Q: The target is the Asp23/Gls24 family envelope stress response protein from Eubacteriales.

Target sequence: MQDNPLEQNDLGVIRYNEDVLKTMIGMTLSEVEGVAGFEGRSSGNLLNRKSVSHINKISIEEKNVTIELSIVVEYGLPLRDAAQNVQHKVREVIEAMTDLYVNAVNVTVAGLDIKD

Starting minibinder: MERPIIIKIFKLGKYYLVLYKKGDKFYIAVFKLEKNGKLEIFLNDKEFSEDKAKKYYKFAKKLIEELEKQ

Here is the predicted structure of the unmutated complex.
């Protein structure tokens, strides 16, 4: 039973919150070639309704993580390859940096970025 | 009985990032020390090769910088 004691009984306990995971995933997405529109980059020029690459949901249950992403891919690139690259990179970073297990990285291509 | 050898320490705000070695394996610890003395540990006990440790140490440093901006 924990009531905010200032004791060292829990020293060394690993804690991951959603904000840390979101930051890790955002940093990872910014490094994936062909992923566009993250943080509002593609506003107004998308083939679909206006959308940007973003994290839809992060579900954490004990040590298991499920991640749902919507990505905007640069027009003309192989969409399947882009989605798979995102899946692999996100899983790699999380499982390398944490003791969490990634159940799934579900990626939806929500739009194309056409930069004229 | 292997003693940890600290290779690098980086501190920004309340965040600490430590690269250390035990035997032939490398480890990275990232933690935040709160005012009440509570320690939040983000990374520990993951074993890395030297090359992977260099890679993920750089990533961890950027992560701390991003978290501090928030």
């Amino acid at each position: 039973m924990q009531d905010n004691p200032l004791e060292q009984n829990d020293l060394g306990v690993i804690r991951y919150n959603e904000d840390v995971l979101k930051t890790m995933i955002g940093m990872t997405l910014s490094e994936v070639e062909g992923v566009a529109g993250f943080e509002g980059r593609s506003s107004g020029n998308l083939l679909n309704r206006k959308s940007v690459s973003h994290i839809n949901k992060i579900s954490i249950e004990e040590k298991n993580v499920t991640i749902e992403l919507s990505i905007v891919v640069e027009y003309g690139l192989p969409l399947r390859d882009a989605a798979q690259n995102v899946q692999h990179k996100v899983r790699e970073v999380i499982e390398a940096m944490t003791d969490l297990y990634v159940n799934a990285v579900n990626v939806t291509v929500a739009g194309l970025d056409i930069k004229d | 009985m292997e003693r940890p050898i600290i290779i690098k320490i980086f501190k920004l705000g309340k965040y600490y990032l430590v690269l250390y070695k035990k035997g032939d394996k490398f480890y990275i610890a990232v933690f935040k020390l709160e005012k009440n003395g509570k320690l939040e540990i983000f990374l520990n006990d993951k074993e890395f090769s030297e090359d992977k440790a260099k890679k993920y140490y750089k990533f961890a440093k950027k992560l701390i910088e991003e978290l501090e901006k928030q």

A: All structures and outcomes here are computed, and none has been checked by experiment.

Q: What does K55R+Y56N+L67R do to the starting design?

A: It brings a large predicted loss, with no reliable pose. Originally, binder Lys55 pairs with target Glu92, binder Tyr56 rests on target Ala96 and Met97, and binder Leu67 lies against target Val20 and Thr23. Arginine could keep the salt bridge, so making the other two helix positions polar is the likelier problem.

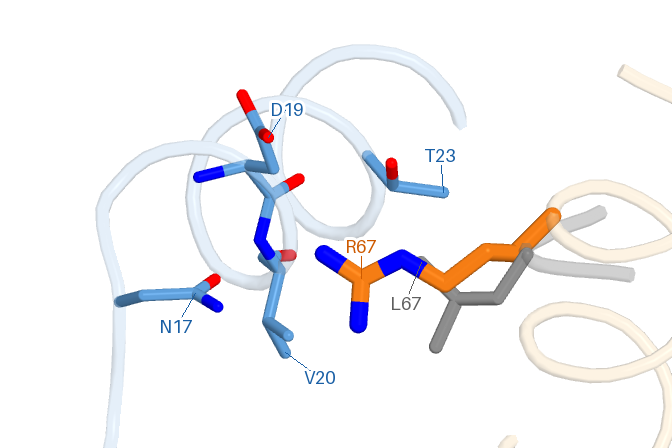
L67R near target Asp19, Val20 and Thr23, with the old side chain gray, the new one orange and the target blue. Each close-up shows one of several predicted models, with close polar atoms joined by dashes; the description keeps to bonds found in a majority of the models.

Q: What about Y56R+K62M?

A: A predicted loss, again without a trustworthy pose. A charge replaces the binder ring covering target Ala96 and Met97, while methionine cannot form binder Lys62's salt bridge to target Glu31. Either could be responsible.

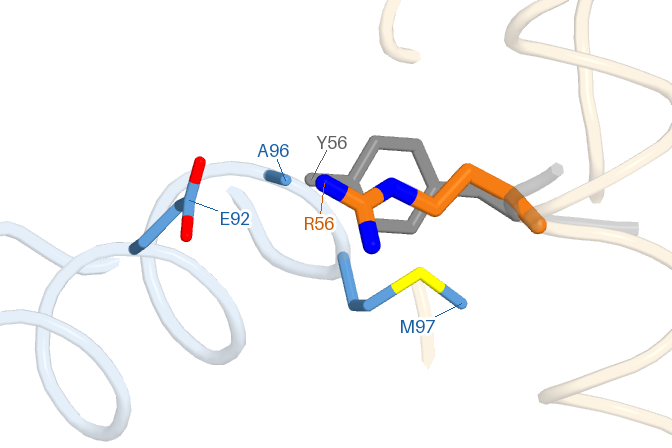
Y56R beside target Glu92, Ala96 and Met97.

Q: And K46G+F59Y?

A: The result is a predicted loss, and the placement is uncertain. Glycine removes the binder loop side chain that lies along target Ala96 and Thr98. Tyrosine adds a hydroxyl to binder Phe59, which sits among target Met24, Met27, Val93 and Met97, a greasy patch that may accommodate it poorly.

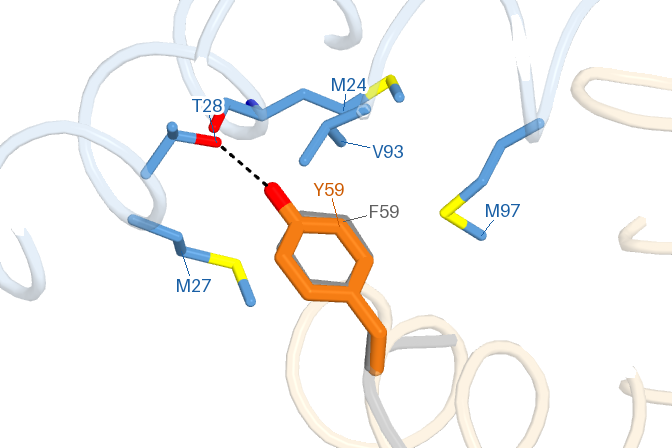
F59Y among target Met24, Met27, Val93 and Met97.

Q: How does A29I+I41Q+F48Y fare?

A: It gives a predicted gain and becomes the working design. Binder Tyr48 keeps phenylalanine's contact with target Ala96 and adds a hydrogen bond to its backbone. On the binder's edge strand, Gln41 meets target Ile14, whereas Ile41 touches target Gly12 and pairs with the backbone of Arg15. Binder position 29 makes no lasting contact either way, and binder Lys55 loses its salt bridge. The new hydrogen bond may help, but no mutation is isolated.

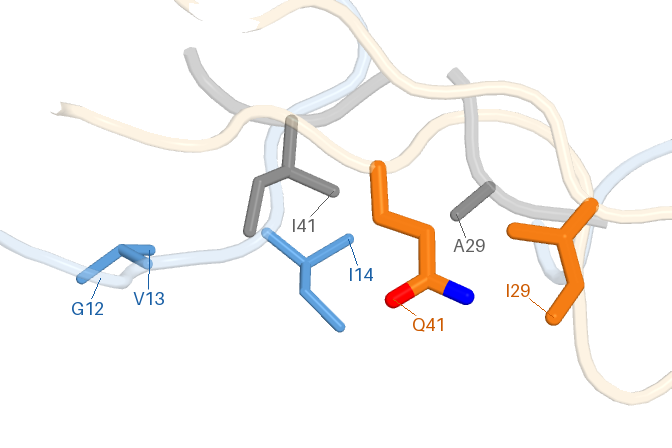
I41Q and A29I with target Gly12, Val13 and Ile14.

Q: What happens with N44P+A60G+K62R?

A: The prediction is essentially unchanged, so the working design stays. Binder Asn44 only grazes target Met97, while proline nestles against target Ile14, Tyr16, Thr98 and Asp99. Binder position 62 goes from brushing target Met27 to pairing with Glu31. Binder position 60 skims target Met97 either way, but glycine tends to destabilize helices and may cancel these additions.

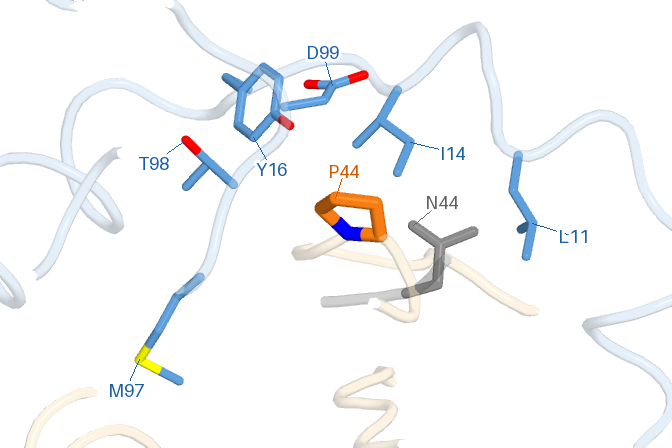
N44P near target Ile14, Tyr16, Thr98 and Asp99.

Q: And F42L+N44P?

A: This pair yields a predicted gain and is carried forward. Binder Pro44 settles against target Ile14, Tyr16, Met97 and Thr98. Binder Leu42 touches target Tyr16 and Val20 more lightly than phenylalanine does, while binder Leu43 picks up target Met24. A stiffer loop with a smaller residue at 42 may seat better, though proline's own share is unresolved.

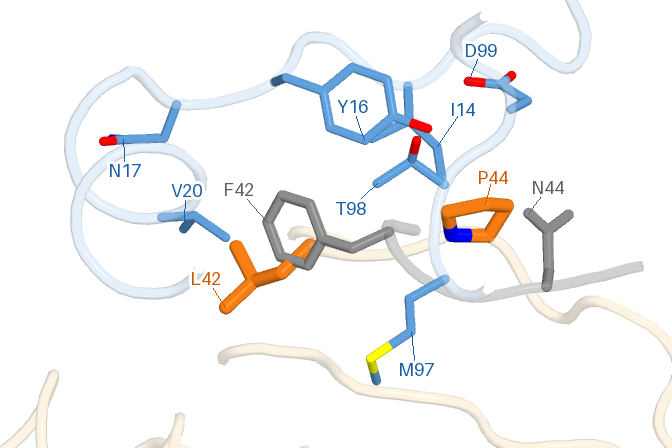
N44P and F42L near target Ile14, Tyr16, Val20 and Thr98.

Q: What comes of F59Q+L63K?

A: A large predicted loss, with no dependable pose. Binder Phe59 and Leu63 together cover target Met24 and Met27 from neighboring helix turns. An amide and a charge would probably be costly to bury there.

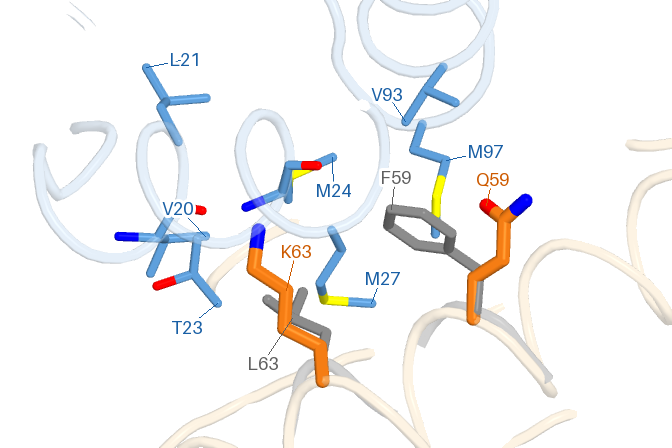
L63K and F59Q facing target Thr23, Met24, Met27 and Met97.

Q: How about Q41N+F59Y+E66Q?

A: That is a predicted loss. Binder Tyr59 keeps the ring's packing and adds hydrogen bonds to target Thr28 and the Met24 backbone. The shorter binder Asn41 no longer reaches target Ile14, while binder Gln66 lies on target Thr23 and Met27 just as glutamate does. The new bonds may not repay the cost of burying a hydroxyl.

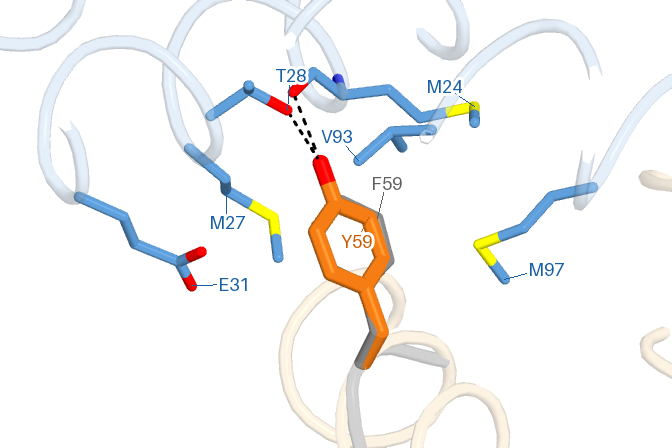
F59Y with target Met24, Met27, Thr28 and Val93.

Q: What does Y48F+F59H give?

A: The predicted loss is large. Binder Phe48 cannot hydrogen-bond to the backbone of target Ala96. Binder His59 bonds to target Glu31 and retains Val93 and Met97, but lets go of Met24 and Met27. A smaller, polar ring seems a poor cover for these methionines.

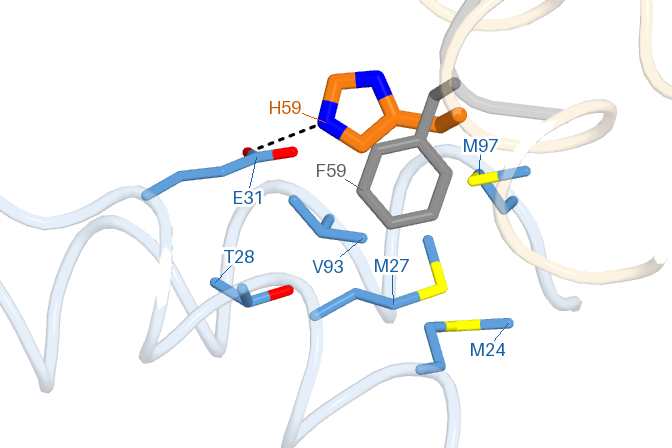
F59H near target Met24, Met27, Glu31 and Met97.

Q: And Y56M+Q70Y?

A: These produce a large predicted loss. Binder Met56 holds target Met97 but misses Ala96, which tyrosine also covers. At the binder's tip, Tyr70 gives up glutamine's hydrogen bond to target Thr23 and finds no steady partner. Being hydrophobic may not be enough at 56, though the lost bond could also matter.

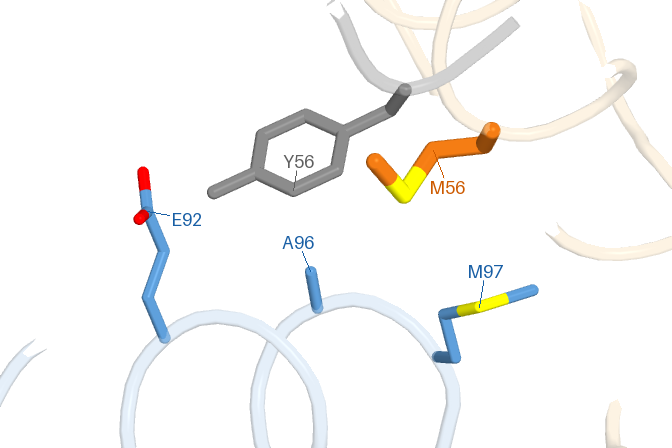
Y56M beside target Glu92, Ala96 and Met97.

Q: What follows from P44N+K46L?

A: A predicted loss. Binder Asn44 trades proline's packing for hydrogen bonds to target Tyr16 and Asp99. Binder Leu46 still touches target Met97 and Thr98, but lacks lysine's hydrogen bonds to the backbone of target Glu95 and Thr98. Lysine's amine plausibly suits the free carbonyls where this target helix ends.

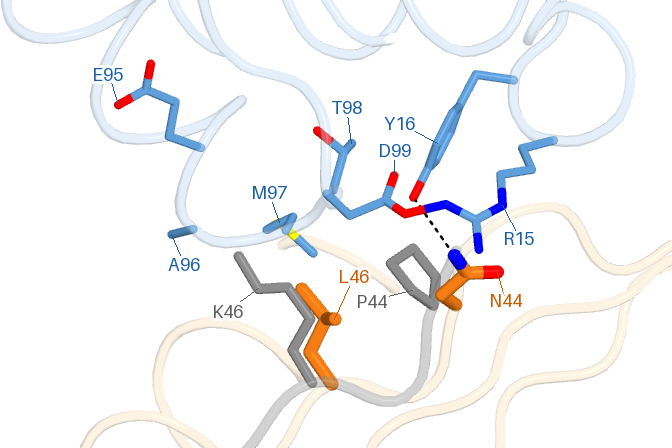
P44N and K46L near target Tyr16, Glu95, Thr98 and Asp99.

Q: How does Y56Q+L63I do?

A: It shows a large predicted loss and no reliable placement. Glutamine removes the binder ring over target Ala96 and Met97. Isoleucine stays hydrophobic, but branches nearer the backbone than binder Leu63 and may fit target Thr23, Met24 and Met27 less well. Their effects cannot be separated.

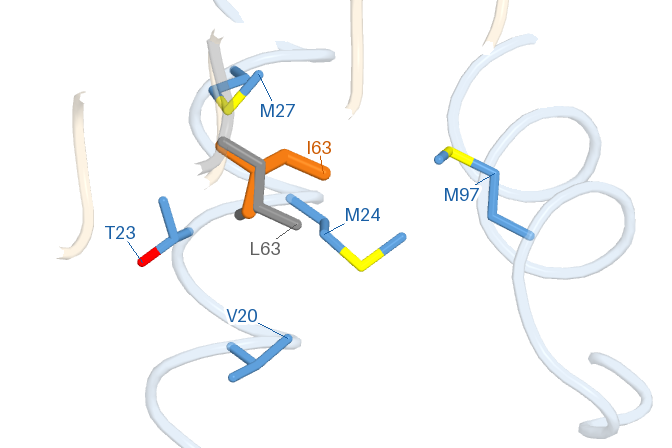
L63I facing target Thr23, Met24 and Met27.

Q: What about L43F+K46R+F59Y?

A: Together they cause a large predicted loss. Binder Phe43 extends leucine's contacts with target Met24 and Met97 to Val20 and Thr98, and binder Tyr59 again bonds to target Met24 and Thr28. Binder Arg46 keeps lysine's hydrogen bonds but loses its packing, and binder Pro44 leaves target Met97. The added bulk may crowd the loop.

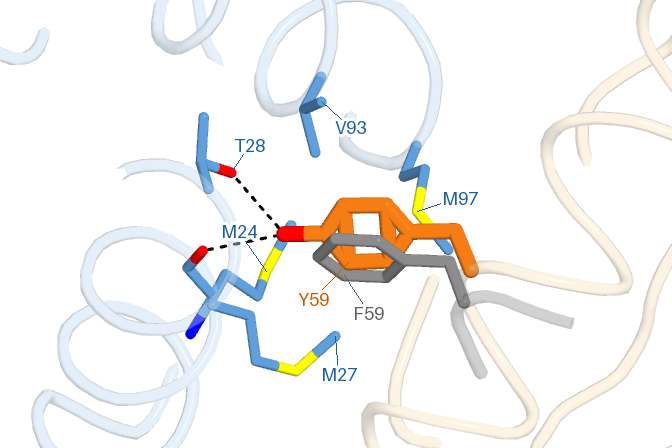
F59Y amid target Met24, Thr28, Val93 and Met97.

Q: And L43K+E66F?

A: Here too the predicted loss is large. Binder Lys43 keeps target Met97 but loses Met24, bringing a charge to a hydrophobic patch. Binder Phe66 still touches target Thr23 but exchanges Met27 for Arg41. Uncovering the methionines is a plausible cause.

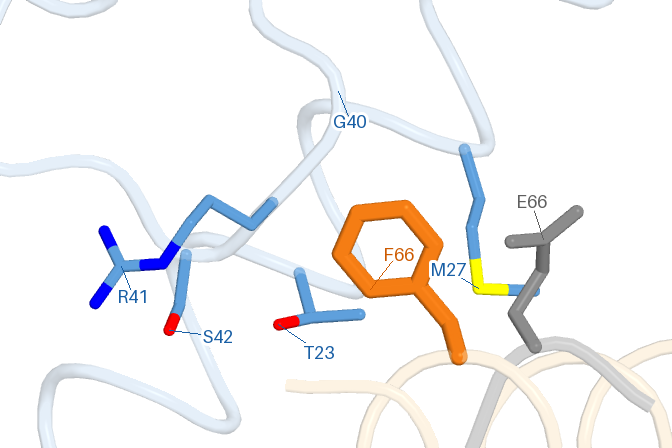
E66F near target Thr23, Met27 and Arg41.

Q: What does Y27F+D45I do?

A: It delivers a predicted gain and becomes the working design. Neither binder position, 27 on a strand or 45 in the loop, touches the target steadily before or after, so contacts do not explain it. An effect on the binder's fold or charge is possible.

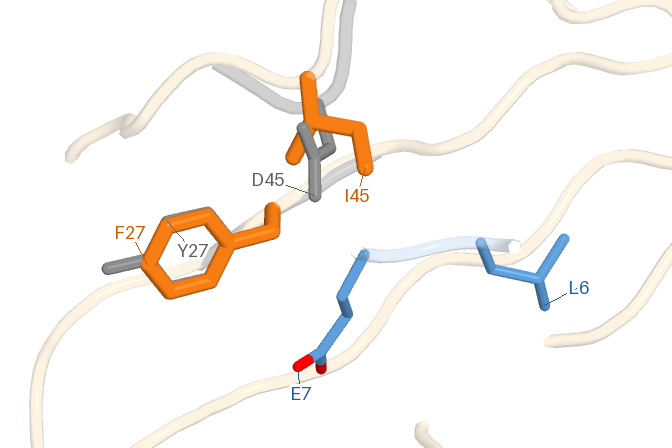
D45I and Y27F with target Leu6 and Glu7.

Q: How does L43I+L63E turn out?

A: As a large predicted loss, with the pose in doubt. Both binder leucines touch target Met24. Isoleucine changes the shape of one, and glutamate puts a charge at the other, probably the harsher change against methionine.

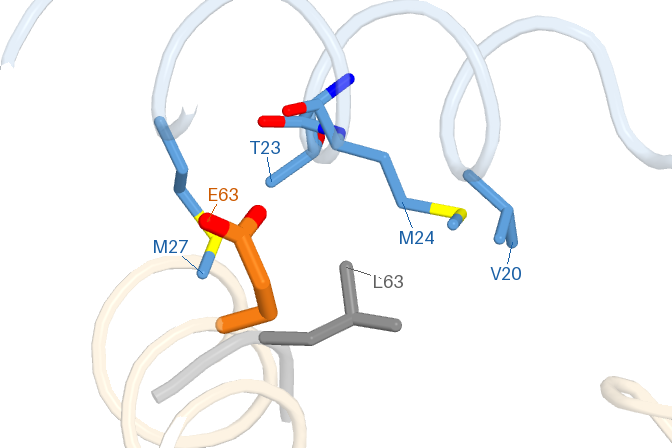
L63E facing target Thr23, Met24 and Met27.

Q: And L43N+L67Y?

A: No dependable pose emerges from this large predicted loss. Asparagine replaces binder Leu43's hydrophobic contact with target Met24, and tyrosine may be too bulky where binder Leu67 meets target Val20 and Thr23.

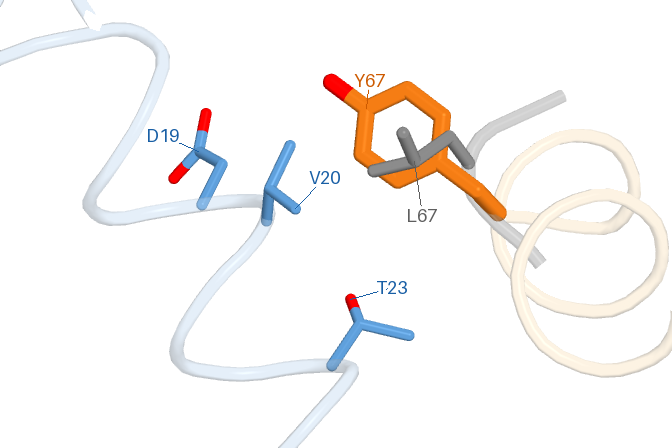
L67Y near target Asp19, Val20 and Thr23.

Q: What happens with Q41I+I45D?

A: Restoring these starting residues gives a predicted loss. Binder position 41 grazes target Ile14 either way, and 45 still has no steady partner. Binder Pro44 loses target Asp99, but other loop contacts return, so contacts offer no clear reason. Aspartate might be unwelcome in a loop near target Glu95 and Asp99.

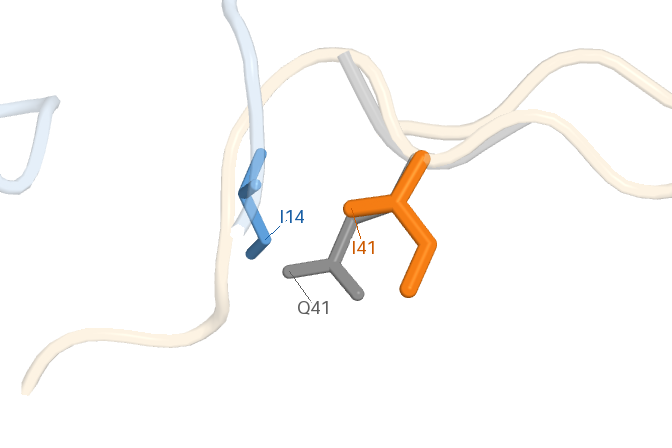
Q41I beside target Ile14.

Q: What about I29V+I45A?

A: The prediction holds about level, and the working design is kept. Binder Val29 brushes target Leu6, which isoleucine does not steadily reach, and binder Ala45, like isoleucine, has no lasting partner. This suggests that position 45 does not need a large side chain.

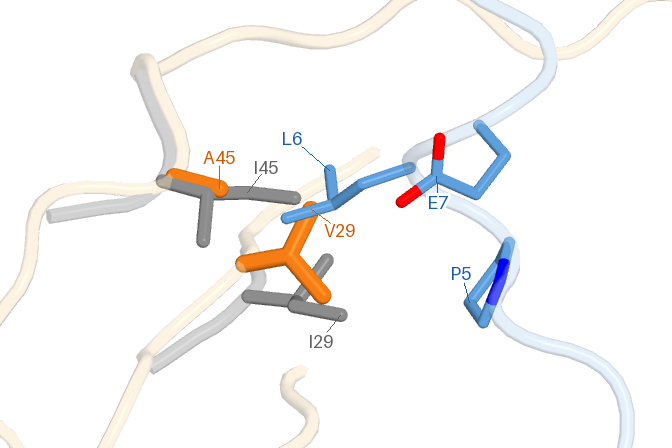
I29V and I45A with target Pro5, Leu6 and Glu7.

Q: Which design is best overall?

A: The one carrying Y27F+A29I+I41Q+F42L+N44P+D45I+F48Y, a large predicted gain over the start with a confidently modelled interface.

Its sequence: MERPIIIKIFKLGKYYLVLYKKGDKFFIIVFKLEKNGKLEQLLPIKEYSEDKAKKYYKFAKKLIEELEKQ

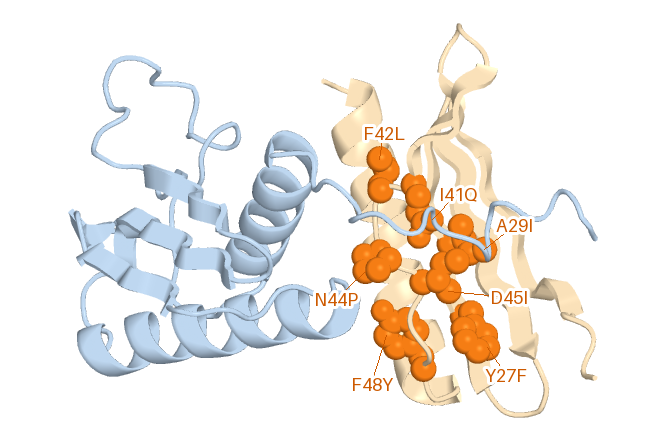
The final complex, with the target pale blue, the binder pale orange and side chains that differ from the start as orange spheres.

Q: What does this target want from a binder?

A: The predictions favor hydrophobic coverage of its helical face. On the binder helix, that means Phe59 against target Met24, Met27, Val93 and Met97, Tyr56 over target Ala96 and Met97, and Leu63 and Leu67 along the target stretch from Val20 to Met27. Binder Leu43 reaches target Met24 from the loop. Every design altering one of these shows a predicted loss, though always alongside other mutations.

Around that core, the favored binder loop has Pro44 against target Ile14, Tyr16, Thr98 and Asp99, with Lys46 and Tyr48 donating hydrogen bonds to the target backbone at Glu95, Thr98 and Ala96. At the edges, binder Lys55 pairs with target Glu92, binder Glu66 lies on target Thr23 and Met27, and binder Gln70 bonds to target Thr23.

The predictions argue against charged or more polar replacements in the core, extra bulk at binder positions 43, 59 and 67 and, more tentatively, aspartate at 45. They give no support to trading hydrophobic packing for additional hydrogen bonds.